Designing an antibody Fv against a Flavobacterium phosphopantetheinyl transferase

The target is a 4'-phosphopantetheinyl transferase superfamily protein from Flavobacterium: MIGNDVIDLSVARLESNWQRPGFLNKIFSVKEQFYIETAKDQEQMVWKLWSQKEAAYKIFNRETGTRVFNPIQFECSIDTSVFGKVNFKDKIFFTKTVIDNDKIYTIAVTDPKYFSSVLELKKDHKILKKEGLPFIRNEELGFDYPISVTHHGKFWQAVMLDENCIV

The starting design, numbered sequentially along its heavy (H:) and light (L:) chains, with target residues left unprefixed below: VH: DVQLVESGGGLVQPGGSRKLSCSASGFTFKDYNMHWVRQAPEKGLEWVAYILVGSSATYYADTVKGRFTISRDDPKNTLFLQMTSLRSEDTAMYYCVRADNGISNRLMDFWGQGTTLTVSS VL: DIVMTQATSSVPVTPGESVSISCRSSKSVQRFLGTNFLYWFLQRPGQSPQLLIYRASNRFSGVPDRFSGSGSGTAFTLTISRLEAEDVGVYYCMQDYQIPRTFGAGTKLELK

The predicted pose of the binder on its target:
């Protein structure tokens, strides 16, 4: 029900040439390329849209077990500078992106009401894995909370949905 | 600069109706969850109602359920509180309150100046 | 509903001193991973409330470091070190552990 992705722009600039021929056509639809072309900061828009696709894919991967990621199939739309959507087939994922200096951080959820239920986790929490999927165990309740973990460059982030905030 | 300006208060008789408005400026209103919070004379603060982005859900305190309706008009940057069946206990300063749009959208980070509703015969 | 109790309604204060304000909840406001959904607001005379502390111990943007929050579960404290005259007003705690969100009755700081 939740996914995340963080981009360190200072590292992304060194690792990737998004302006090379074929890059945009492989990853982005015509609609998404229009967002990039008309943005005041085109590089920031490229990585923002990428982070939306990655965050939504993490939800899809957990729900289906599918490990194949074809970014162009996860088509983004932008509602505001903060909120957007990702469409994959008949599914809609809702995104929120916070941009601060070189950090682009996107959260994806299956229902926009879940944005108020997001909890951030620190590295010192005991993170467990089952079939490559991270979770946190509540031993008192005997329940496993699925989590999403992302890191890039100097940033590490982990999130889950709060057990009691869905209302 | 962020501004929230409430209006529509004043004197109303018990059993009456009133619609409060809150005009927002200086931020992208449609991106923020919004609250109404009231403060009665000689009483503390009481949370009244909450509306999510896109009007996707609304929540109410038990004291106002069935009588009050929170709504928003995002194109007009306006939050509303429709109040009916008003009681003397509803007499208060009513604040329009913004929730932040950070990771959790849970901080009541900006409060308007308030509008006073008086329910008296 | 979670009842928030601020046992002290008024505290006379002198600038330069430290003061502590207590808040207790009728039910734990702590999630299983340790996050406390407890918030502190200040309402200065004639003004709207303003956020000071979120999640028990984090200062909101622009809040001076003389304000600190502590506590967990059901018992919380706001401490003001080196109190300034502008710190007078009514301090409210609030929980956001569950709906409805609920406030304490307030603790008024007054000079003298």
């Amino acid at each position: 029900m939740i996914g995340n992705d963080v981009i360190d722009l200072s590292v992304a600039r060194l690792e990737s040439n998004w302006q090379r021929p074929g890059f945009l056509n492989k990853i982005f639809s015509v609609k998404e390329q229009f967002y990039i072309e008309t943005a005041k900061d085109q590089e920031q828009m490229v990585w923002k849209l990428w982070s939306q696709k990655e965050a939504a894919y993490k939800i899809f991967n957990r729900e289906t077990g599918t490990r194949v990621f074809n970014p162009i199939q996860f088509e983004c739309s932008i509602d505001t500078s903060v909120f957007g959507k990702v469409n994959f087939k008949d599914k809609i994922f809702f995104t929120k992106t916070v941009i601060d200096n070189d950090k682009i951080y996107t959260i994806a959820v299956t229902d926009p009401k879940y944005f108020s239920s997001v909890l951030e986790l620190k590295k010192d929490h005991k993170i467990l894995k089952k079939e490559g999927l991270p979770f946190i165990r509540n031993e008192e309740l005997g329940f496993d909370y699925p989590i999403s973990v992302t890191h890039h460059g100097k940033f590490w982030q982990a999130v889950m949905l709060d057990e009691n905030c869905i209302v | 600069d962020v501004q929230l300006v409430e209006s529509g208060g004043g004197l109303v008789q018990p059993g009456g109706s009133r619609k409060l408005s809150c005009s927002a400026s200086g931020f992208t209103f449609k991106d923020y969850n919004m609250h109404w919070v009231r403060q009665a004379p000689e009483k503390g603060l009481e949370w009244v109602a909450y509306i999510l982005v896109g009007s996707s859900a609304t929540y109410y305190a038990d004291t106002v359920k069935g009588r009050f309706t929170i709504s928003r008009d995002d194109p007009k940057n306006t939050l509303f509180l429709q109040m009916t069946s008003l009681r003397s206990e509803d007499t208060a300063m009513y604040y329009c309150v913004r929730a932040d749009n950070g990771i959790s959208n849970r901080l009541m980070d900006f409060w308007g100046q308030g509008t006073t509703l008086t329910v008296s015969s | 509903d979670i009842v928030m109790t601020q046992a002290t309604s008024s505290v006379p204060v002198t600038p330069g001193e430290s003061v502590s304000i207590s808040c207790r909840s009728s039910k734990s406001v702590q999630r299983f991973l340790g996050t406390n959904f407890l918030y502190w607001f200040l309402q200065r005379p004639g003004q709207s409330p303003q956020l000071l502390i979120y999640r028990a111990s984090n200062r909101f943007s622009g809040v001076p470091d003389r304000f600190s929050g502590s506590g967990s579960g059901t018992a919380f404290t706001l401490t003001i070190s080196r109190l300034e005259a502008e710190d007078v007003g009514v301090y409210y705690c609030m929980q956001d552990y569950q709906i409805p969100r609920t406030f304490g009755a307030g603790t008024k700081l007054e000079l003298k």

Every structure and binding outcome here is computed, not measured.

Q: Is L:Arg31→Tyr worth making?

A: Probably not; predicted binding falls sharply. This CDR-L1 arginine lies against Asp162 and Asn164, forming a salt bridge with the aspartate. The tyrosine variant has no reliable pose, so we cannot tell whether the lost charge or the new side chain is responsible.

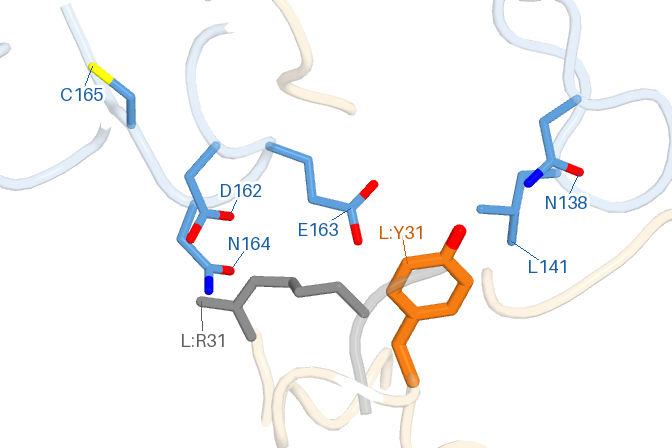
L:Arg31→Tyr near Asp162 and Asn164, with the old side chain gray, the new one orange and target residues blue. The close-ups each come from a single predicted structure, whose polar contacts are dashed; the description keeps to bonds found in a majority of the models.

Q: Is H:Ile103→Asp + H:Arg106→Gln a gain-of-affinity change?

A: No, predicted affinity drops steeply. In CDR-H3, the isoleucine packs against Tyr105, Val118 and Glu120, while the arginine bonds to Ser116's backbone and pairs with Asp162. No convincing complex remains. Putting an acid beside Glu120 and removing a salt bridge could both hurt.

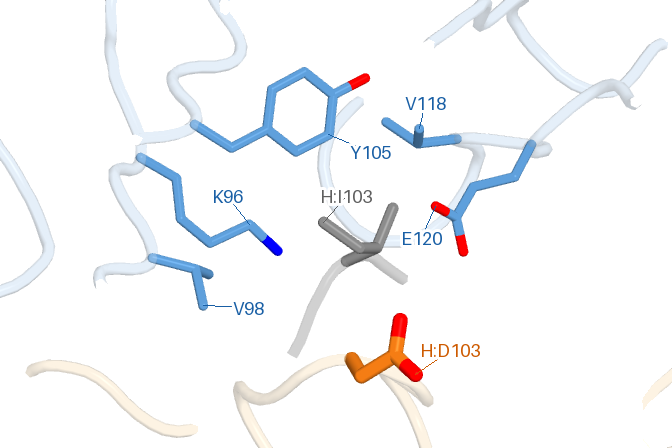
H:Ile103→Asp, overlaid on the earlier pose, near Tyr105, Val118 and Glu120.

Q: Could H:Tyr59→Phe + H:Ser104→Ile boost binding?

A: No, a large loss is expected. H:Tyr59 in CDR-H2 has no steady contact, and H:Ser104 in CDR-H3 only grazes Phe115, Ser116 and Val118. Both swaps remove a hydroxyl, but these faint contacts do not explain why the pose becomes uncertain.

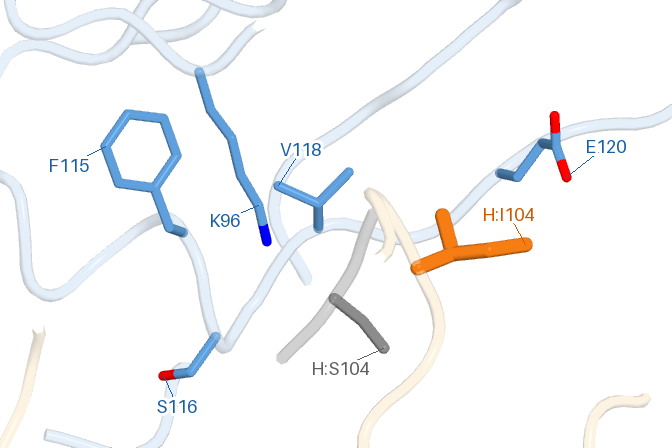
H:Ser104→Ile near Phe115, Ser116 and Val118.

Q: Is binding enhanced by H:Ser56→Tyr + L:Thr35→Asn?

A: Yes, the prediction improves, and this becomes the working design. In CDR-H2, the serine only brushes Pro112, whereas tyrosine packs against it, as aromatic rings often do with proline. L:35 in CDR-L1 makes no steady contact either way. Elsewhere, H:Ala57 gains Lys113 and L:Phe32 gains Met160. The ring is a plausible cause, though untested alone.

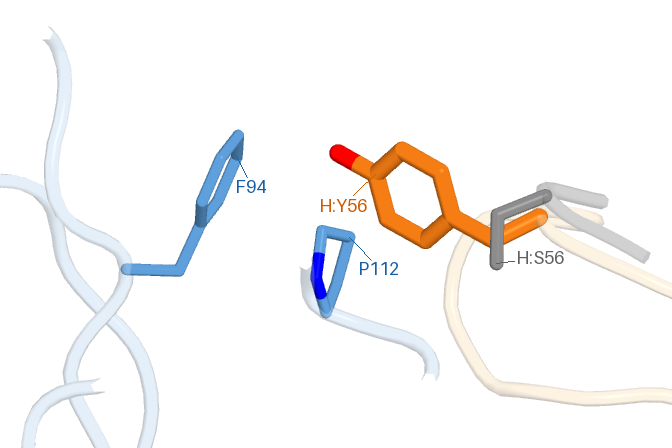
H:Ser56→Tyr near Phe94 and Pro112.

Q: What about H:Tyr59→Ile: is it worthwhile?

A: Probably not; modelled binding is much weaker. The tyrosine now rests on Ile166, and isoleucine shifts to Val167. New contacts from H:Tyr50 to Ser116 and H:Tyr56 to Phe94 leave the loss unexplained. Evidently hydrophobicity alone is not enough here.

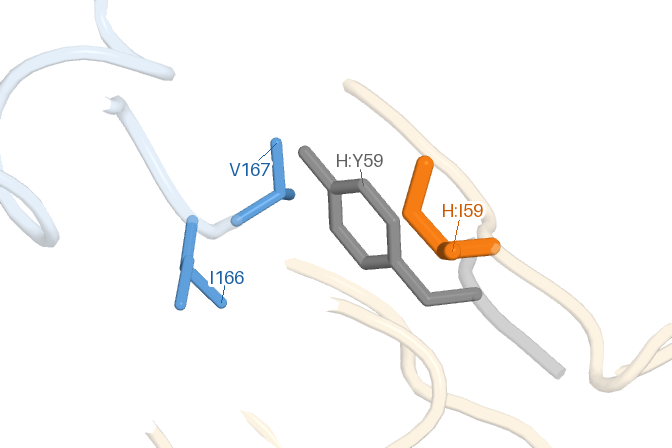
H:Tyr59→Ile near Ile166 and Val167.

Q: Does H:Tyr56→Ser + H:Ser104→Thr raise affinity?

A: No, computed affinity falls a long way, and the pose is unreliable. The pair removes the ring on Pro112 and alters a serine that now hydrogen-bonds to Glu120. Threonine keeps a hydroxyl but, like the isoleucine tried earlier, branches near the backbone and may crowd the loop. Either swap could be responsible.

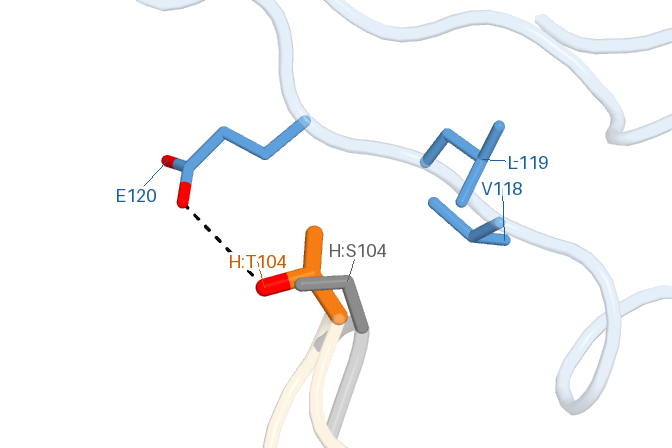
H:Ser104→Thr near Val118, Leu119 and Glu120.

Q: Could H:Asp31→Gln + L:Phe32→Val tighten the complex?

A: No, it is predicted to be far weaker. The CDR-H1 aspartate hydrogen-bonds to Thr80 and touches Val82. The CDR-L1 phenylalanine lies among Ile136, Asn138, Tyr145 and Met160, a patch valine is probably too small to fill. With both changed, no dependable pose emerges.

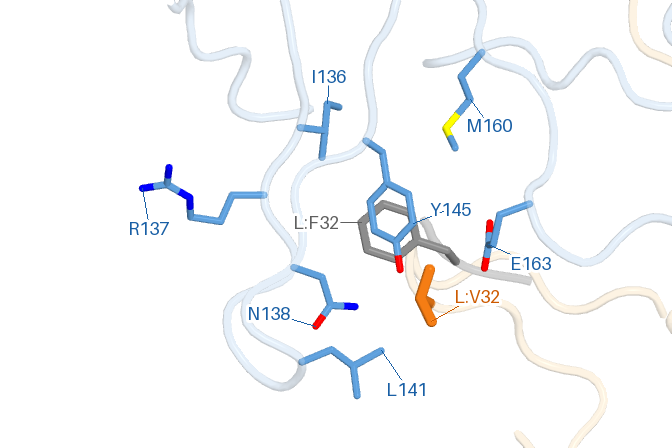
L:Phe32→Val near Ile136, Asn138, Tyr145 and Met160.

Q: Does the H:Gly54→Phe variant bind better?

A: Yes, predicted binding improves, and we carry the swap forward. Glycine at this CDR-H2 position makes no steady contact, while phenylalanine reaches Thr80 and Phe83. This lone swap earns the credit, probably by burying more surface beside a target aromatic.

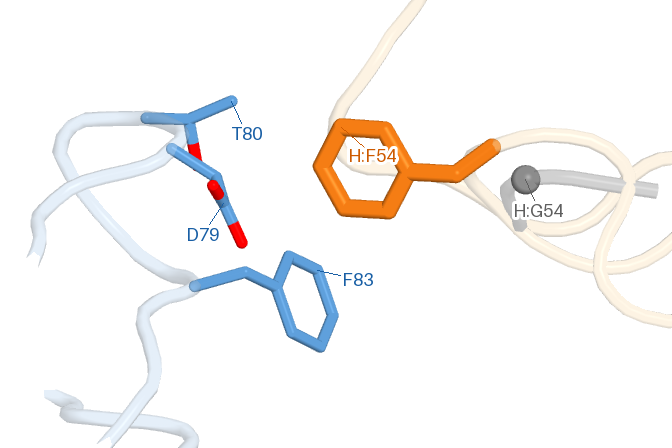
H:Gly54→Phe near Asp79, Thr80 and Phe83.

Q: Is H:Tyr56→Asn + H:Asn101→Gly worth adopting?

A: Probably not; binding is predicted to fall. The tyrosine now spans Phe94 and Pro112, and asparagine keeps only the proline. In CDR-H3, H:101 goes from grazing Lys96 to bonding with it through the backbone, but H:Ile103 loses its own such bond, and L:Leu33 leaves Leu121. Reduced packing may contribute.

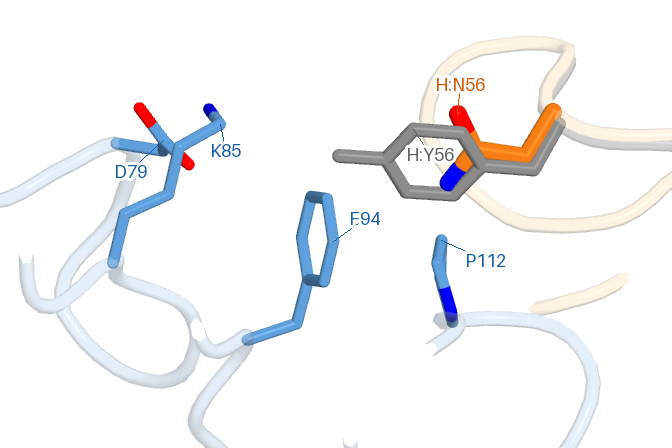
H:Tyr56→Asn near Phe94 and Pro112.

Q: Is H:Tyr50→His + H:Tyr56→His a gain in affinity?

A: No, modelled affinity declines. In CDR-H2, H:50 trades a faint touch on Ser116 for one on Ile166, and H:56 loses steady contact altogether. The loop also lets go of Lys113, and H:Phe54 moves from Thr80 to Pro112. Smaller, more polar rings may seat this loop less well.

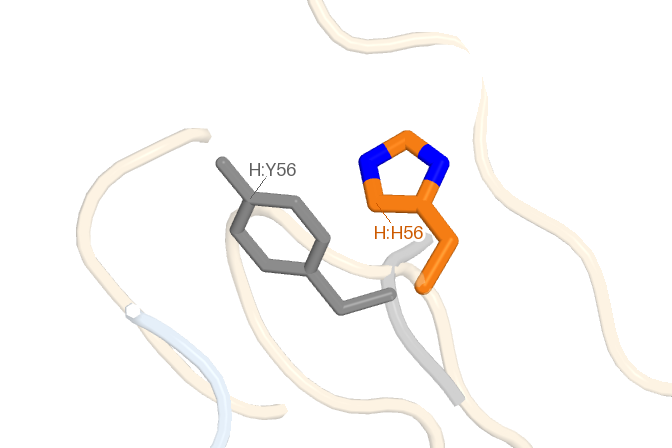
H:Tyr56→His, with the old binder overlaid on the new pose and no target residue close enough to draw.

Q: Could H:Asp31→Ser strengthen binding?

A: No, weaker binding is expected. Serine keeps the hydrogen bond to Thr80, but its packing moves from Thr80 and Val82 to Phe83. Aspartate's shape or charge therefore seems to matter beyond that bond.

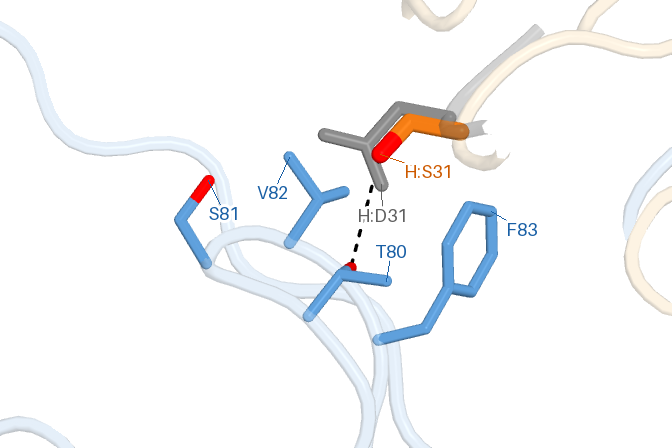
H:Asp31→Ser near Thr80, Val82 and Phe83.

Q: Is binding enhanced by H:Asn33→Asp + H:Leu52→Gln?

A: Yes, it is predicted to be, and both swaps join the working design. In CDR-H2, leucine's packing against Lys113 gives way to a glutamine hydrogen bond with Pro112's backbone, something leucine's side chain cannot offer. H:33 in CDR-H1 loses its slight touch on Ser116, and H:Ile103 its backbone bond to Lys96. The new bond may help, but the swaps are not separated.

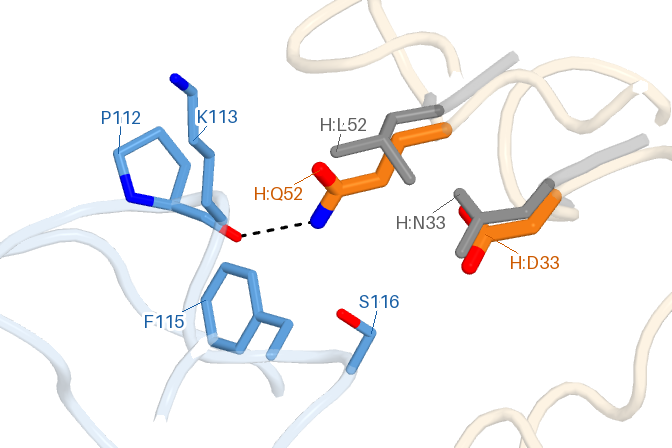
H:Leu52→Gln + H:Asn33→Asp near Pro112, Lys113 and Ser116.

Q: Is L:Phe37→Arg worth a try?

A: Not for binding; little change is expected, so we keep phenylalanine. This CDR-L1 ring packs against Leu119, whereas arginine only skims Leu119 and Cys165. New contacts elsewhere, including H:Arg106 with Val118's backbone, may offset the loss.

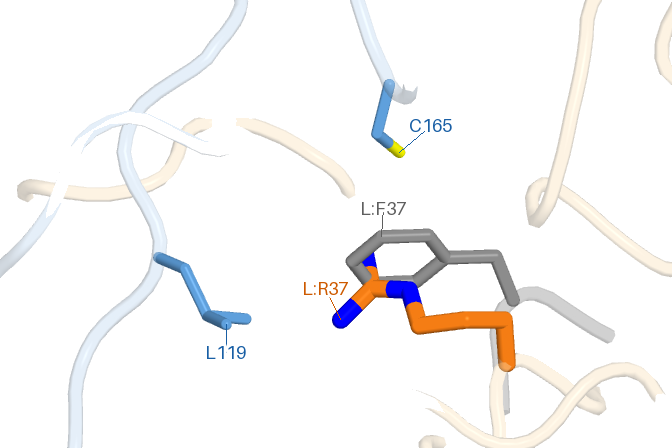
L:Phe37→Arg near Leu119 and Cys165.

Q: Does H:Gly102→Ser improve affinity?

A: No, predicted affinity is about level, and glycine stays. Either residue at this CDR-H3 position bonds to Lys96 through its backbone, which needs no side chain. Heavy-chain gains at Lys96, Lys113 and Val118 come with light-chain losses at Ile136 and His125.

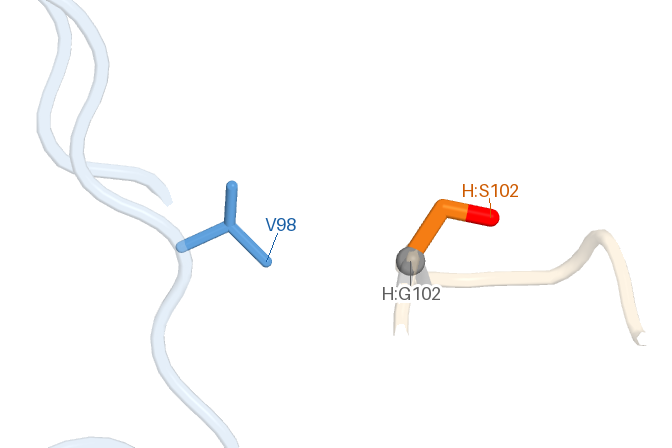
H:Gly102→Ser near Val98.

Q: Could H:Ala57→Trp boost binding?

A: No, binding likely stays level, so alanine remains. Tryptophan keeps this CDR-H2 contact with Lys113 and adds a hydrogen bond to Asp111, while H:Ile103 loses Val98. There appears to be room for bulk but no reward for it.

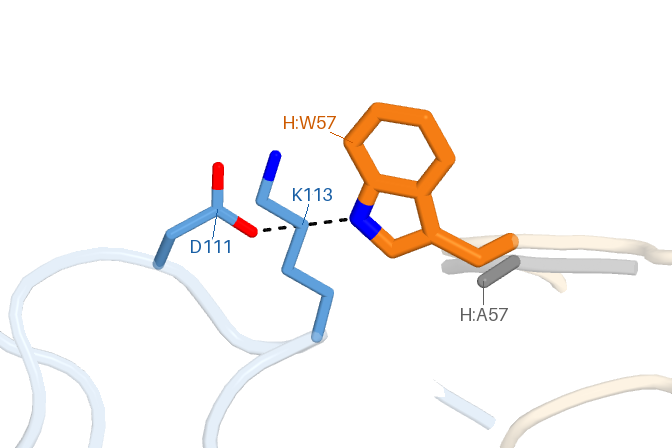
H:Ala57→Trp near Asp111 and Lys113.

Q: Is binding enhanced by H:Lys30→His + L:Arg31→Phe?

A: No, the prediction is essentially unaltered, and neither swap is kept. H:30 in CDR-H1 touches Thr80 either way. Phenylalanine gives up the Asp162 salt bridge but spreads over Leu119, Tyr145, Met160, Asp162 and Asn164, so packing may replace charge. Tyrosine's poor showing in the first step could reflect its hydroxyl or the different surrounding sequence.

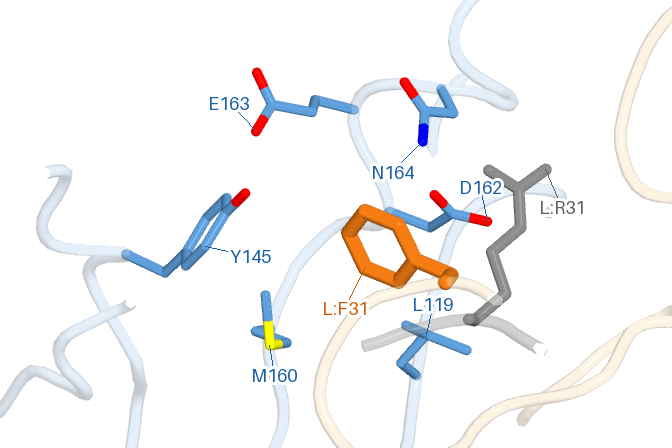
L:Arg31→Phe near Leu119, Tyr145, Met160, Asp162 and Asn164.

Q: Is H:Val53→Leu worth making?

A: Probably not; a large drop in binding is predicted. Both residues pack against Phe83 from CDR-H2, but with leucine H:Tyr56 loses Phe94, while H:Asp31 gains Phe83. The longer side chain may displace the loop, although the contacts hardly account for so large a loss.

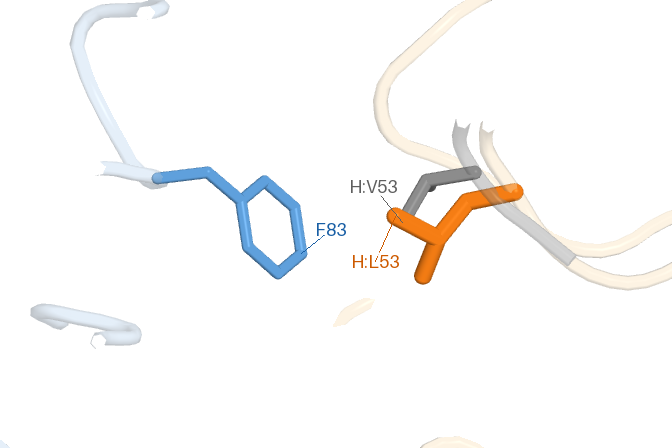
H:Val53→Leu near Phe83.

The best design carries H:Asn33→Asp + H:Leu52→Gln + H:Gly54→Phe + H:Ser56→Tyr + L:Thr35→Asn. It is predicted to bind far better than the start, with a confidently modelled interface: VH: DVQLVESGGGLVQPGGSRKLSCSASGFTFKDYDMHWVRQAPEKGLEWVAYIQVFSYATYYADTVKGRFTISRDDPKNTLFLQMTSLRSEDTAMYYCVRADNGISNRLMDFWGQGTTLTVSS VL: DIVMTQATSSVPVTPGESVSISCRSSKSVQRFLGNNFLYWFLQRPGQSPQLLIYRASNRFSGVPDRFSGSGSGTAFTLTISRLEAEDVGVYYCMQDYQIPRTFGAGTKLELK

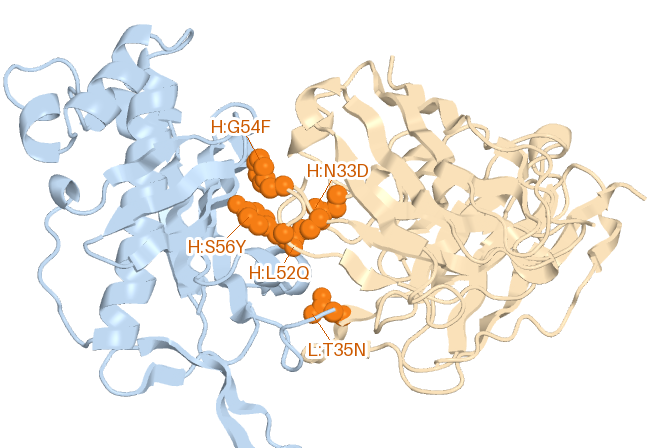
The final complex, with the target pale blue, the binder pale orange and the changed side chains as orange spheres.

What does this target want? The predictions favor aromatic packing from CDR-H2: phenylalanine at H:54 against Asp79, Thr80 and Phe83, and tyrosine at H:56 across Phe94 and Pro112. Around these they favor compact valine at H:53, tyrosine at H:59, aspartate at H:31 for Thr80 and, with H:Asp33, glutamine at H:52 for Pro112's backbone.

In CDR-H3, they support keeping the H:102 backbone bond to Lys96, hydrophobic H:Ile103 against Val98, Tyr105 and Ile107, small H:Ser104, and positive H:Arg106 at Asp162. In CDR-L1, L:Phe32 and L:Leu33 cover the largely nonpolar surface around Ile136, while L:31 takes arginine or possibly phenylalanine. The evidence for H:103, H:104, H:106 and L:32 comes only from paired swaps, and L:Leu33 is untested.

The predictions argue against leucine at H:53, isoleucine at H:59, serine at H:31 and tyrosine at L:31, and, less directly, against shrinking the rings at H:56 and L:32. Additional contacts alone, as with tryptophan at H:57, need not improve predicted binding.